Minibinder design against an RcnB family protein from Ramlibacter algicola

Target sequence: MHVPHGPEFRRGARLPHELRARPYVVGNWRAYHLAPPRRGYEWVQVGPDFVLTAIGSGVIATVVLR

Starting binder sequence: SIKRELARAKAKIESLAPKLDGEFADEVELILDIANEYLARLDRIEEGGQEGGEAAAELLAEVANFISVIRDLIAEMRRALAEQRRNQ

Predicted starting complex, target first:
């Protein structure tokens, strides 16, 4: 099982720098039935899951487990 | 105590944010919301007194990790403030 459930994959953690670039940033969030990201945030896909992160800092606001 | 460390880190963010004219507004809002959530959870453990040892230990580890995130943001904000003042 791959699960992004270490201390680095929860609300308040900082997403690893490697995951904050293409191809992991999700532009087509509607296709995944995700909520629209608020200004300054982006969805990032981590395996089957998605995290909403602050673009500048990489701080995770929300984790959606799929 | 880790609760005191978190409160101190939160206060530092609150002190720096006005000096940066909104540059970090989104991150600050998120960080302060999360800090308040952790402080409330820590208060509940202190008030209840009977939180399971494993659950309490997990919370303390989460808070410790979050404090490191705040400290990184503080460092970024300090660098931004220094750069701002250098350009004036």
């Amino acid at each position: 099982m791959h699960v992004p459930h270490g201390p680095e994959f929860r609300r308040g953690a900082r997403l690893p720098h490697e995951l904050r670039a293409r191809p992991y940033v999700v532009g087509n969030w509607r296709a995944y039935h995700l909520a629209p990201p608020r200004r300054g945030y982006e969805w990032v896909q981590v395996g089957p899951d998605f995290v909403l992160t602050a673009i500048g800092s990489g701080v995770i606001a929300t984790v959606v487990l799929r | 105590s880790i609760k005191r460390e978190l409160a101190r880190a939160k206060a530092k963010i609150e002190s720096l944010a006005p000096k940066l004219d909104g540059e970090f507004a989104d991150e600050v809002e998120l960080i302060l919301d999360i800090a308040n959530e952790y402080l409330a959870r820590l208060d509940r453990i202190e008030e209840g007194g009977q939180e399971g040892g494993e659950a309490a230990a997990e919370l303390l580890a989460e808070v410790a990790n979050f404090i490191s995130v705040i400290r990184d943001l503080i460092a970024e904000m300090r660098r931004a403030l220094a750069e701002q003042r250098r350009n004036q």

All structures and binding outcomes described here were predicted by computation, not measured.

1. The first step made the substitutions F66->I/E76->D in the binder's helix 3, where F66 lay against target G12 and E76 formed a salt bridge with target R14. Computed binding fell sharply, and the variant could not be placed reliably on the target. Losing a flat ring over the glycine, shortening the acid's reach, or both may have been responsible.

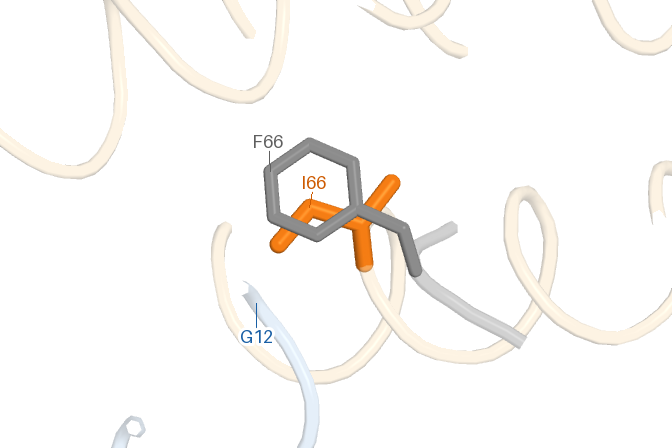
F66->I beside target G12, with the old side chain in gray, the new one in orange and target residues in blue. These views use one predicted model apiece and draw its polar contacts as dashes; the text follows the consensus of the predictions, so the two can differ.

2. E62->K reversed the charge of a helix 3 residue that rested against target R10. The predicted effect was strongly negative, and no dependable binding arrangement emerged. Lysine probably brought an unwelcome positive charge close to the arginine.

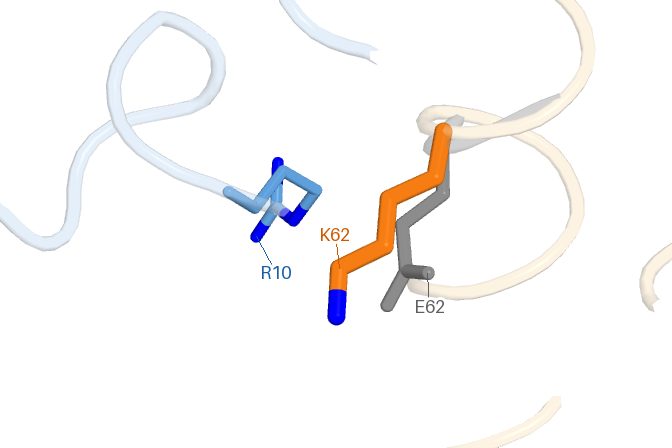
E62->K near target R10, overlaid on the earlier design's pose.

3. E27->D shortened a helix 2 acid that touched target S57. The modelled interaction got stronger, and this variant became the best design so far. D27 kept the contact and added a hydrogen bond to S57, although binder D72 lost its salt bridge with target R14. The shorter side chain seemed to hold its carboxylate at a better distance from this target loop.

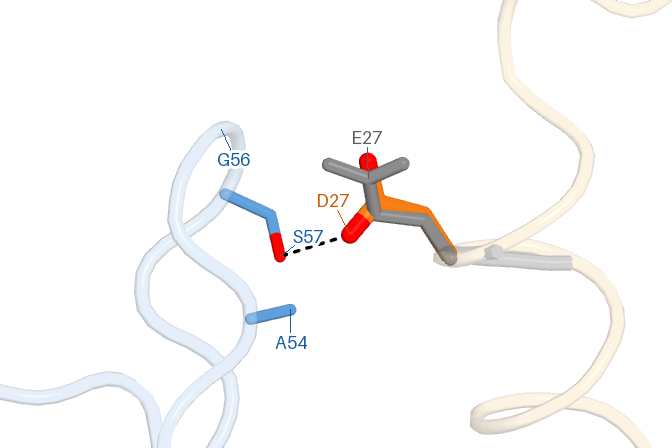
E27->D with target A54, G56 and S57.

4. I34->Y/E62->H changed the helix 2 residue covering target R11 and G12, together with the helix 3 neighbor of target R10. The modelled interface deteriorated badly, leaving the binder's position uncertain. Tyrosine may have been too large for the space, but its effect could not be separated from that of histidine.

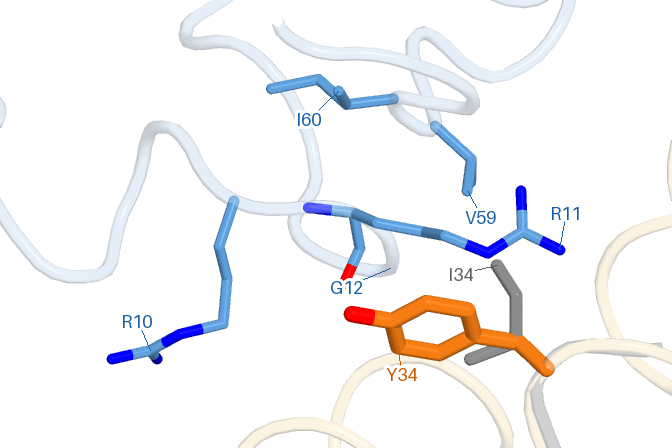
I34->Y among target R10, R11, G12, V59 and I60, overlaid on the earlier pose.

5. V69->W/E76->Y put aromatic rings on helix 3. V69 had grazed target G12, A13, R14 and V59, while E76 paired with R14. The combination was predicted to be very harmful and gave no trustworthy complex. Crowding by tryptophan and loss of the salt bridge were both plausible causes.

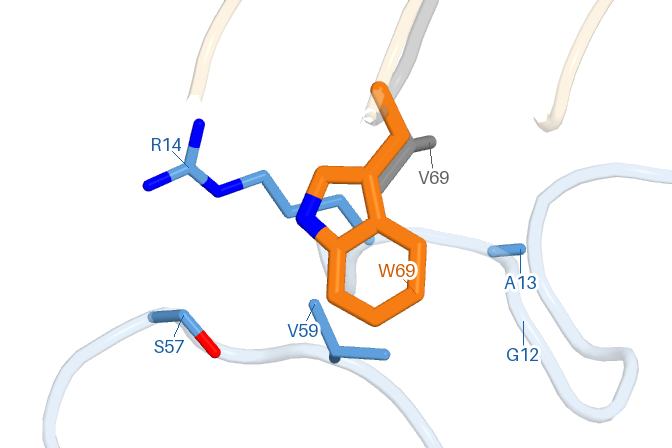
V69->W near target G12, A13, R14, S57 and V59, overlaid on the earlier pose.

6. L73->I/A75->P altered two helix 3 residues that had no lasting contact with the target. Computed binding went up, and both substitutions were carried forward in the new best design so far. I73 packed against target R14 and S57, while P75 stayed off the interface. Binder D27 gained contact with target A54 and a hydrogen bond to the G56 backbone, and binder D26 met target G40, though binder I31 left target V59. Isoleucine's branched shape may have fitted better, or proline may have bent the helix into a better position.

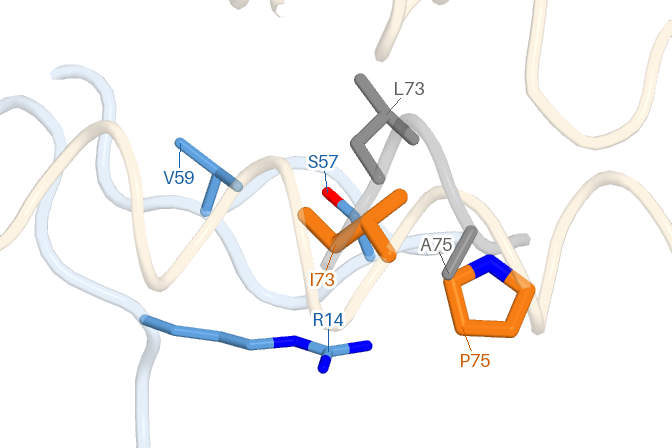
L73->I and A75->P with target R14, S57 and V59.

7. I13->M/E46->A involved helices 1 and 2, at positions that did not consistently touch the target. The modelled interaction was essentially unchanged, so the pair was not kept. Neither new residue engaged the target, which probably explained the tolerance, although binder I31 regained contact with target V59.

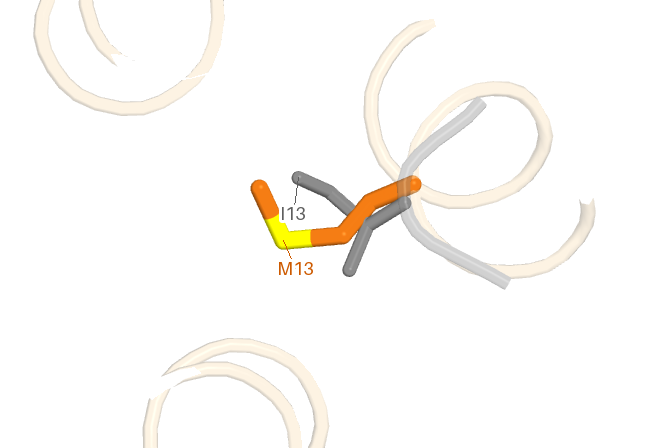
I13->M, with no target residue close enough to be drawn.

8. L30->I/E37->W was made in helix 2, where L30 sat on target Y41, V59 and A61 and E37 formed a salt bridge with target R11. The modelled interaction got weaker. I30 kept Y41 and A61 but lost V59, which binder I31 now touched, and W37 lay against R11 without pairing charges. A poorer fit to the hydrophobic patch, the missing salt bridge, or both could have accounted for the drop.

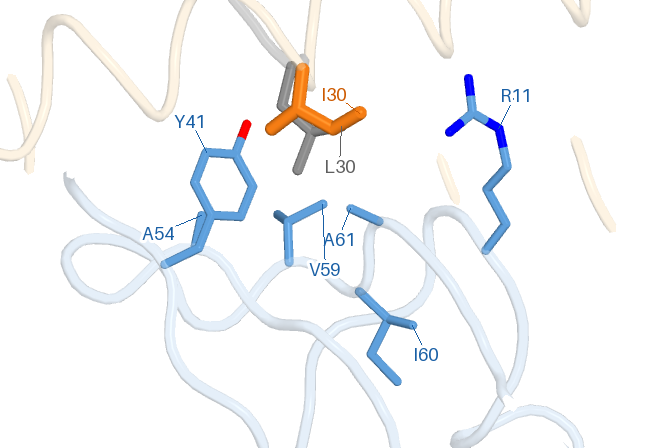
L30->I with target R11, Y41, A54, V59, I60 and A61.

9. E29->I/I34->T also changed helix 2. By then E29 only brushed target R38, whereas I34 packed on target R11 and G12. Computed binding went down steeply. I29 made no steady contact, and T34 barely reached R11 and G12. The smaller, more polar threonine likely covered that loop poorly, though removing an acid near R38 may also have mattered.

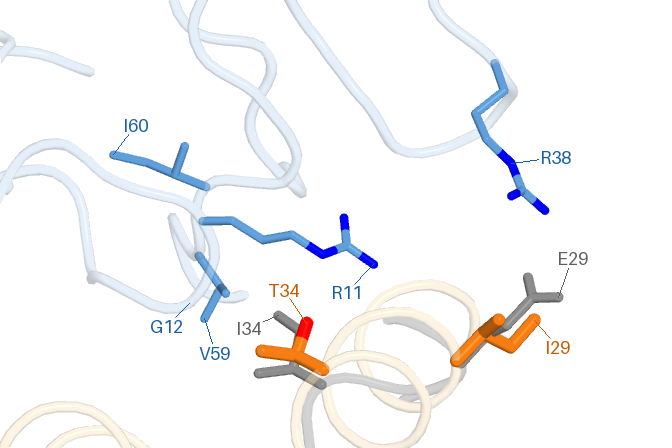
I34->T and E29->I with target R11, G12, R38, V59 and I60.

10. D26->E lengthened the helix 2 acid resting on target G40. It was predicted to be harmless but no help, and was not adopted. E26 made the same contact, so the extra length apparently found nothing useful.

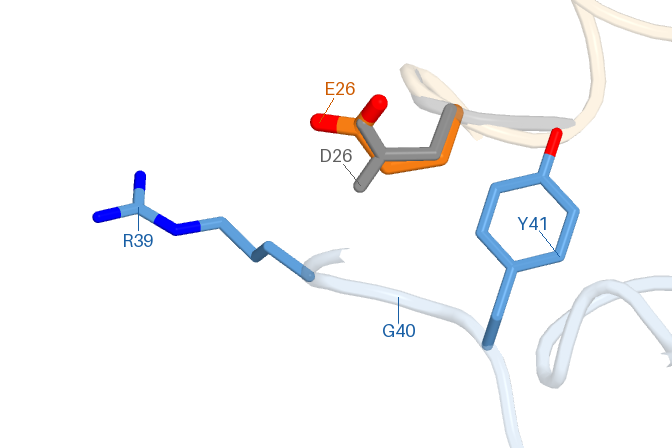
D26->E with target R39, G40 and Y41.

11. D26->Y/E37->Y replaced the acid on target G40 and the one bridging to target R11. The predicted effect was neutral, and the best design so far stayed as it was. Y26 packed against target R39 and G40 and hydrogen-bonded to R39, while Y37 lost steady contact. The gain and loss may have cancelled, or neither may have counted for much.

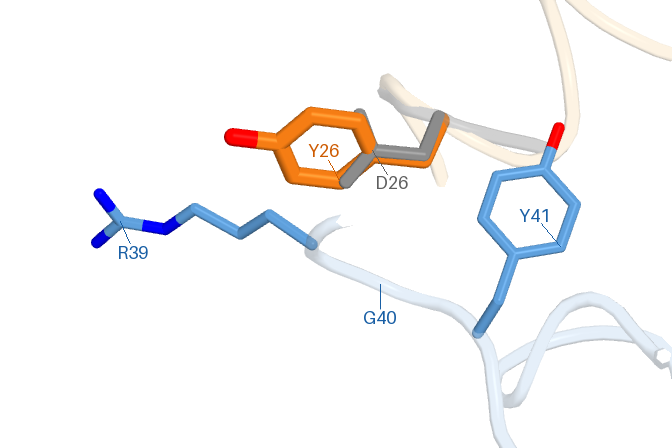
D26->Y with target R39, G40 and Y41.

12. F24->Y/D72->Q modified a binder loop residue lying on target G56 and a helix 3 residue that only skimmed target R14. Computed binding held about level, and neither substitution was retained. Y24 stayed on G56 and Q72 hydrogen-bonded to R14, but binder I73 stopped packing against that arginine. One contact with R14 seemed simply to have replaced another.

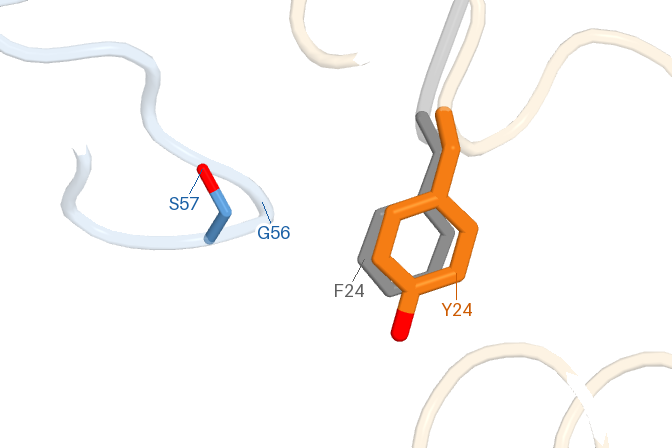
F24->Y with target G56 and S57.

13. L30->D put an acid in place of the leucine on target Y41, V59 and A61. The modelled interface deteriorated severely, and no convincing pose was found. This lone substitution pointed to a need for nonpolar packing here, since aspartate would give up hydrophobic contact and bury a charge against uncharged strand residues.

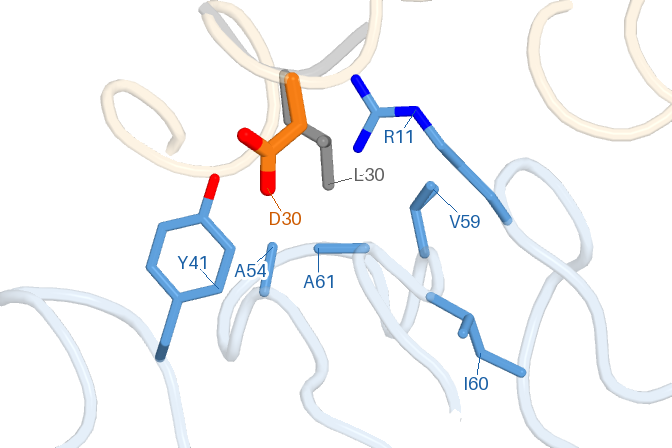
L30->D among target R11, Y41, A54, V59, I60 and A61, overlaid on the earlier pose.

14. E62->L/I73->E changed two helix 3 positions. E62 now both touched and formed a salt bridge with target R10, and I73 packed on target R14 and S57. The modelled interaction became much weaker. L62 still touched R10, E73 formed a salt bridge with R14, and binder Y38 and V69 gained hydrogen bonds to target R11 and R14, respectively. However, binder D26 left target G40, and binder D27 lost target A54 and its bond to the G56 backbone. The binder appeared to have shifted, trading those contacts for less useful ones.

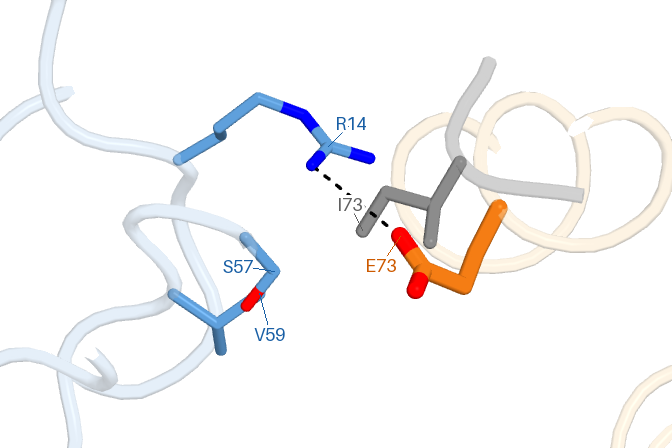
I73->E with target R14, S57 and V59.

15. F24->M/Y38->I removed the loop ring on target G56 and a helix 2 ring that lightly touched target R11. Computed binding hardly moved, and the variant was set aside. M24 only grazed target G56 and S57, I38 had no stable contact, and binder E62 no longer packed on target R10. Neither ring therefore seemed essential.

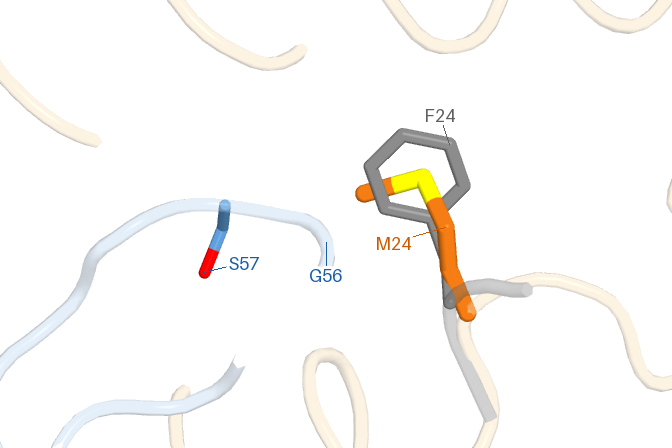
F24->M with target G56 and S57.

16. D27->I/E76->F exchanged two acids for hydrophobic residues. D27 had nestled against target A54, G56 and S57, hydrogen-bonding to the G56 and S57 backbone and the S57 side chain, while E76 paired with target R14. The predicted effect was heavily negative, with no reliable placement of the binder. Neither new side chain could make those polar interactions, and either loss might have been decisive.

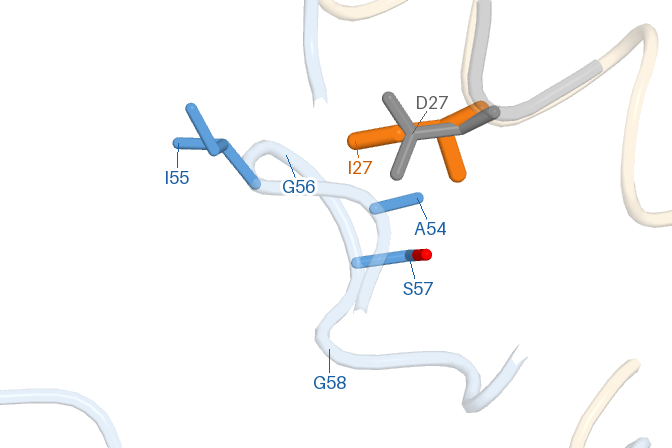
D27->I near target A54, I55, G56, S57 and G58, overlaid on the earlier pose.

17. E62->A trimmed the side chain that packed and paired with target R10. This was predicted to be harmless, though without a gain it was not kept. A62 still touched R10, and binder Y38 gained a hydrogen bond to the target R11 backbone. The salt bridge thus looked dispensable, suggesting that added positive charge or bulk had been the trouble in step 2. It also cast suspicion on E73 in step 14, although leucine at 62 was never tested alone.

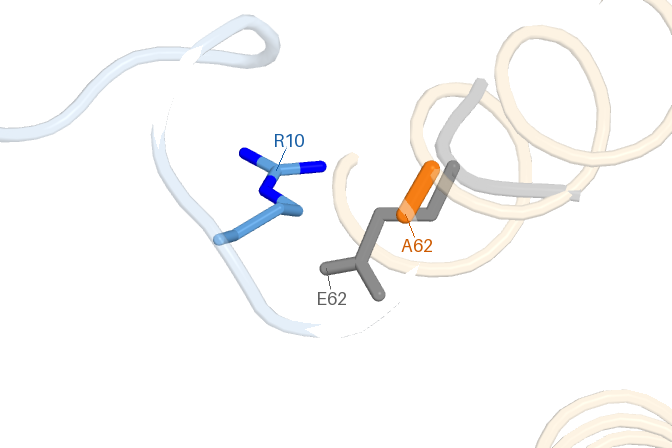
E62->A with target R10.

18. I34->N/I73->V replaced the isoleucine on target R11 and G12 and the one on target R14 and S57. Computed binding dropped greatly, and the complex had no well-defined arrangement. Polar asparagine and shorter valine may each have weakened nonpolar packing, but their shares were unresolved.

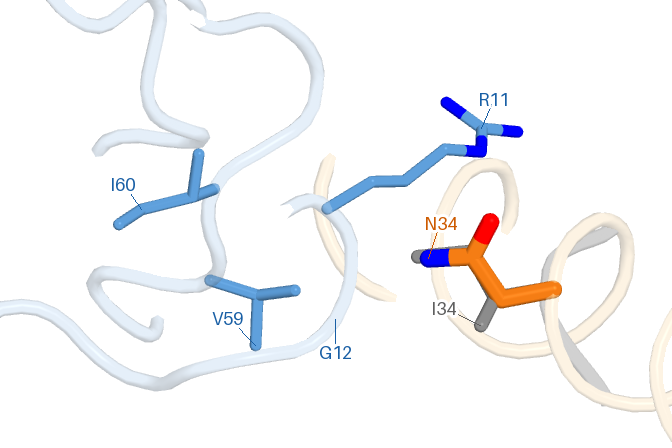
I34->N near target R11, G12, V59 and I60, overlaid on the earlier pose.

The best design overall came from step 6 and carried E27->D/L73->I/A75->P. Its predicted binding was far stronger than that of the starting design, and its interface was modelled with confidence.

Final binder sequence: SIKRELARAKAKIESLAPKLDGEFADDVELILDIANEYLARLDRIEEGGQEGGEAAAELLAEVANFISVIRDIIPEMRRALAEQRRNQ

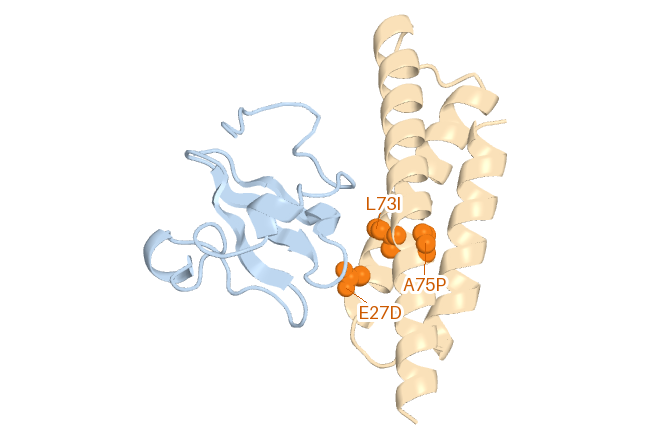
The final complex, with the target in pale blue, the binder in pale orange and side chains that differ from the start as orange spheres.

The predictions favored a binder with nonpolar packing on the target's strands and acids suited to its loops. The clearest preferences were for a hydrophobic residue, leucine, at binder position 30 on target Y41, V59 and A61, and a short hydrogen-bonding acid at 27 against the target's G56 and S57 loop. They also favored keeping I34 on target R11 and G12, F66 on target G12, V69, I73 and E76 around target R14, and P75, which arrived with I73. Evidence for these came only from paired substitutions. Binder positions 24, 26 and 38 accepted changes, and the salt bridges from binder E37 and E62 could each be lost in some variant without lowering computed binding.

The modelled results argued against an acid at binder position 30 or a lysine at 62. More tentatively, they argued against polar or bulky residues at 34, a large ring at 69, a charge at 73, and shortening or removing the acid at 76. New salt bridges and hydrogen bonds were no guarantee of stronger predicted binding when existing contacts were given up in exchange.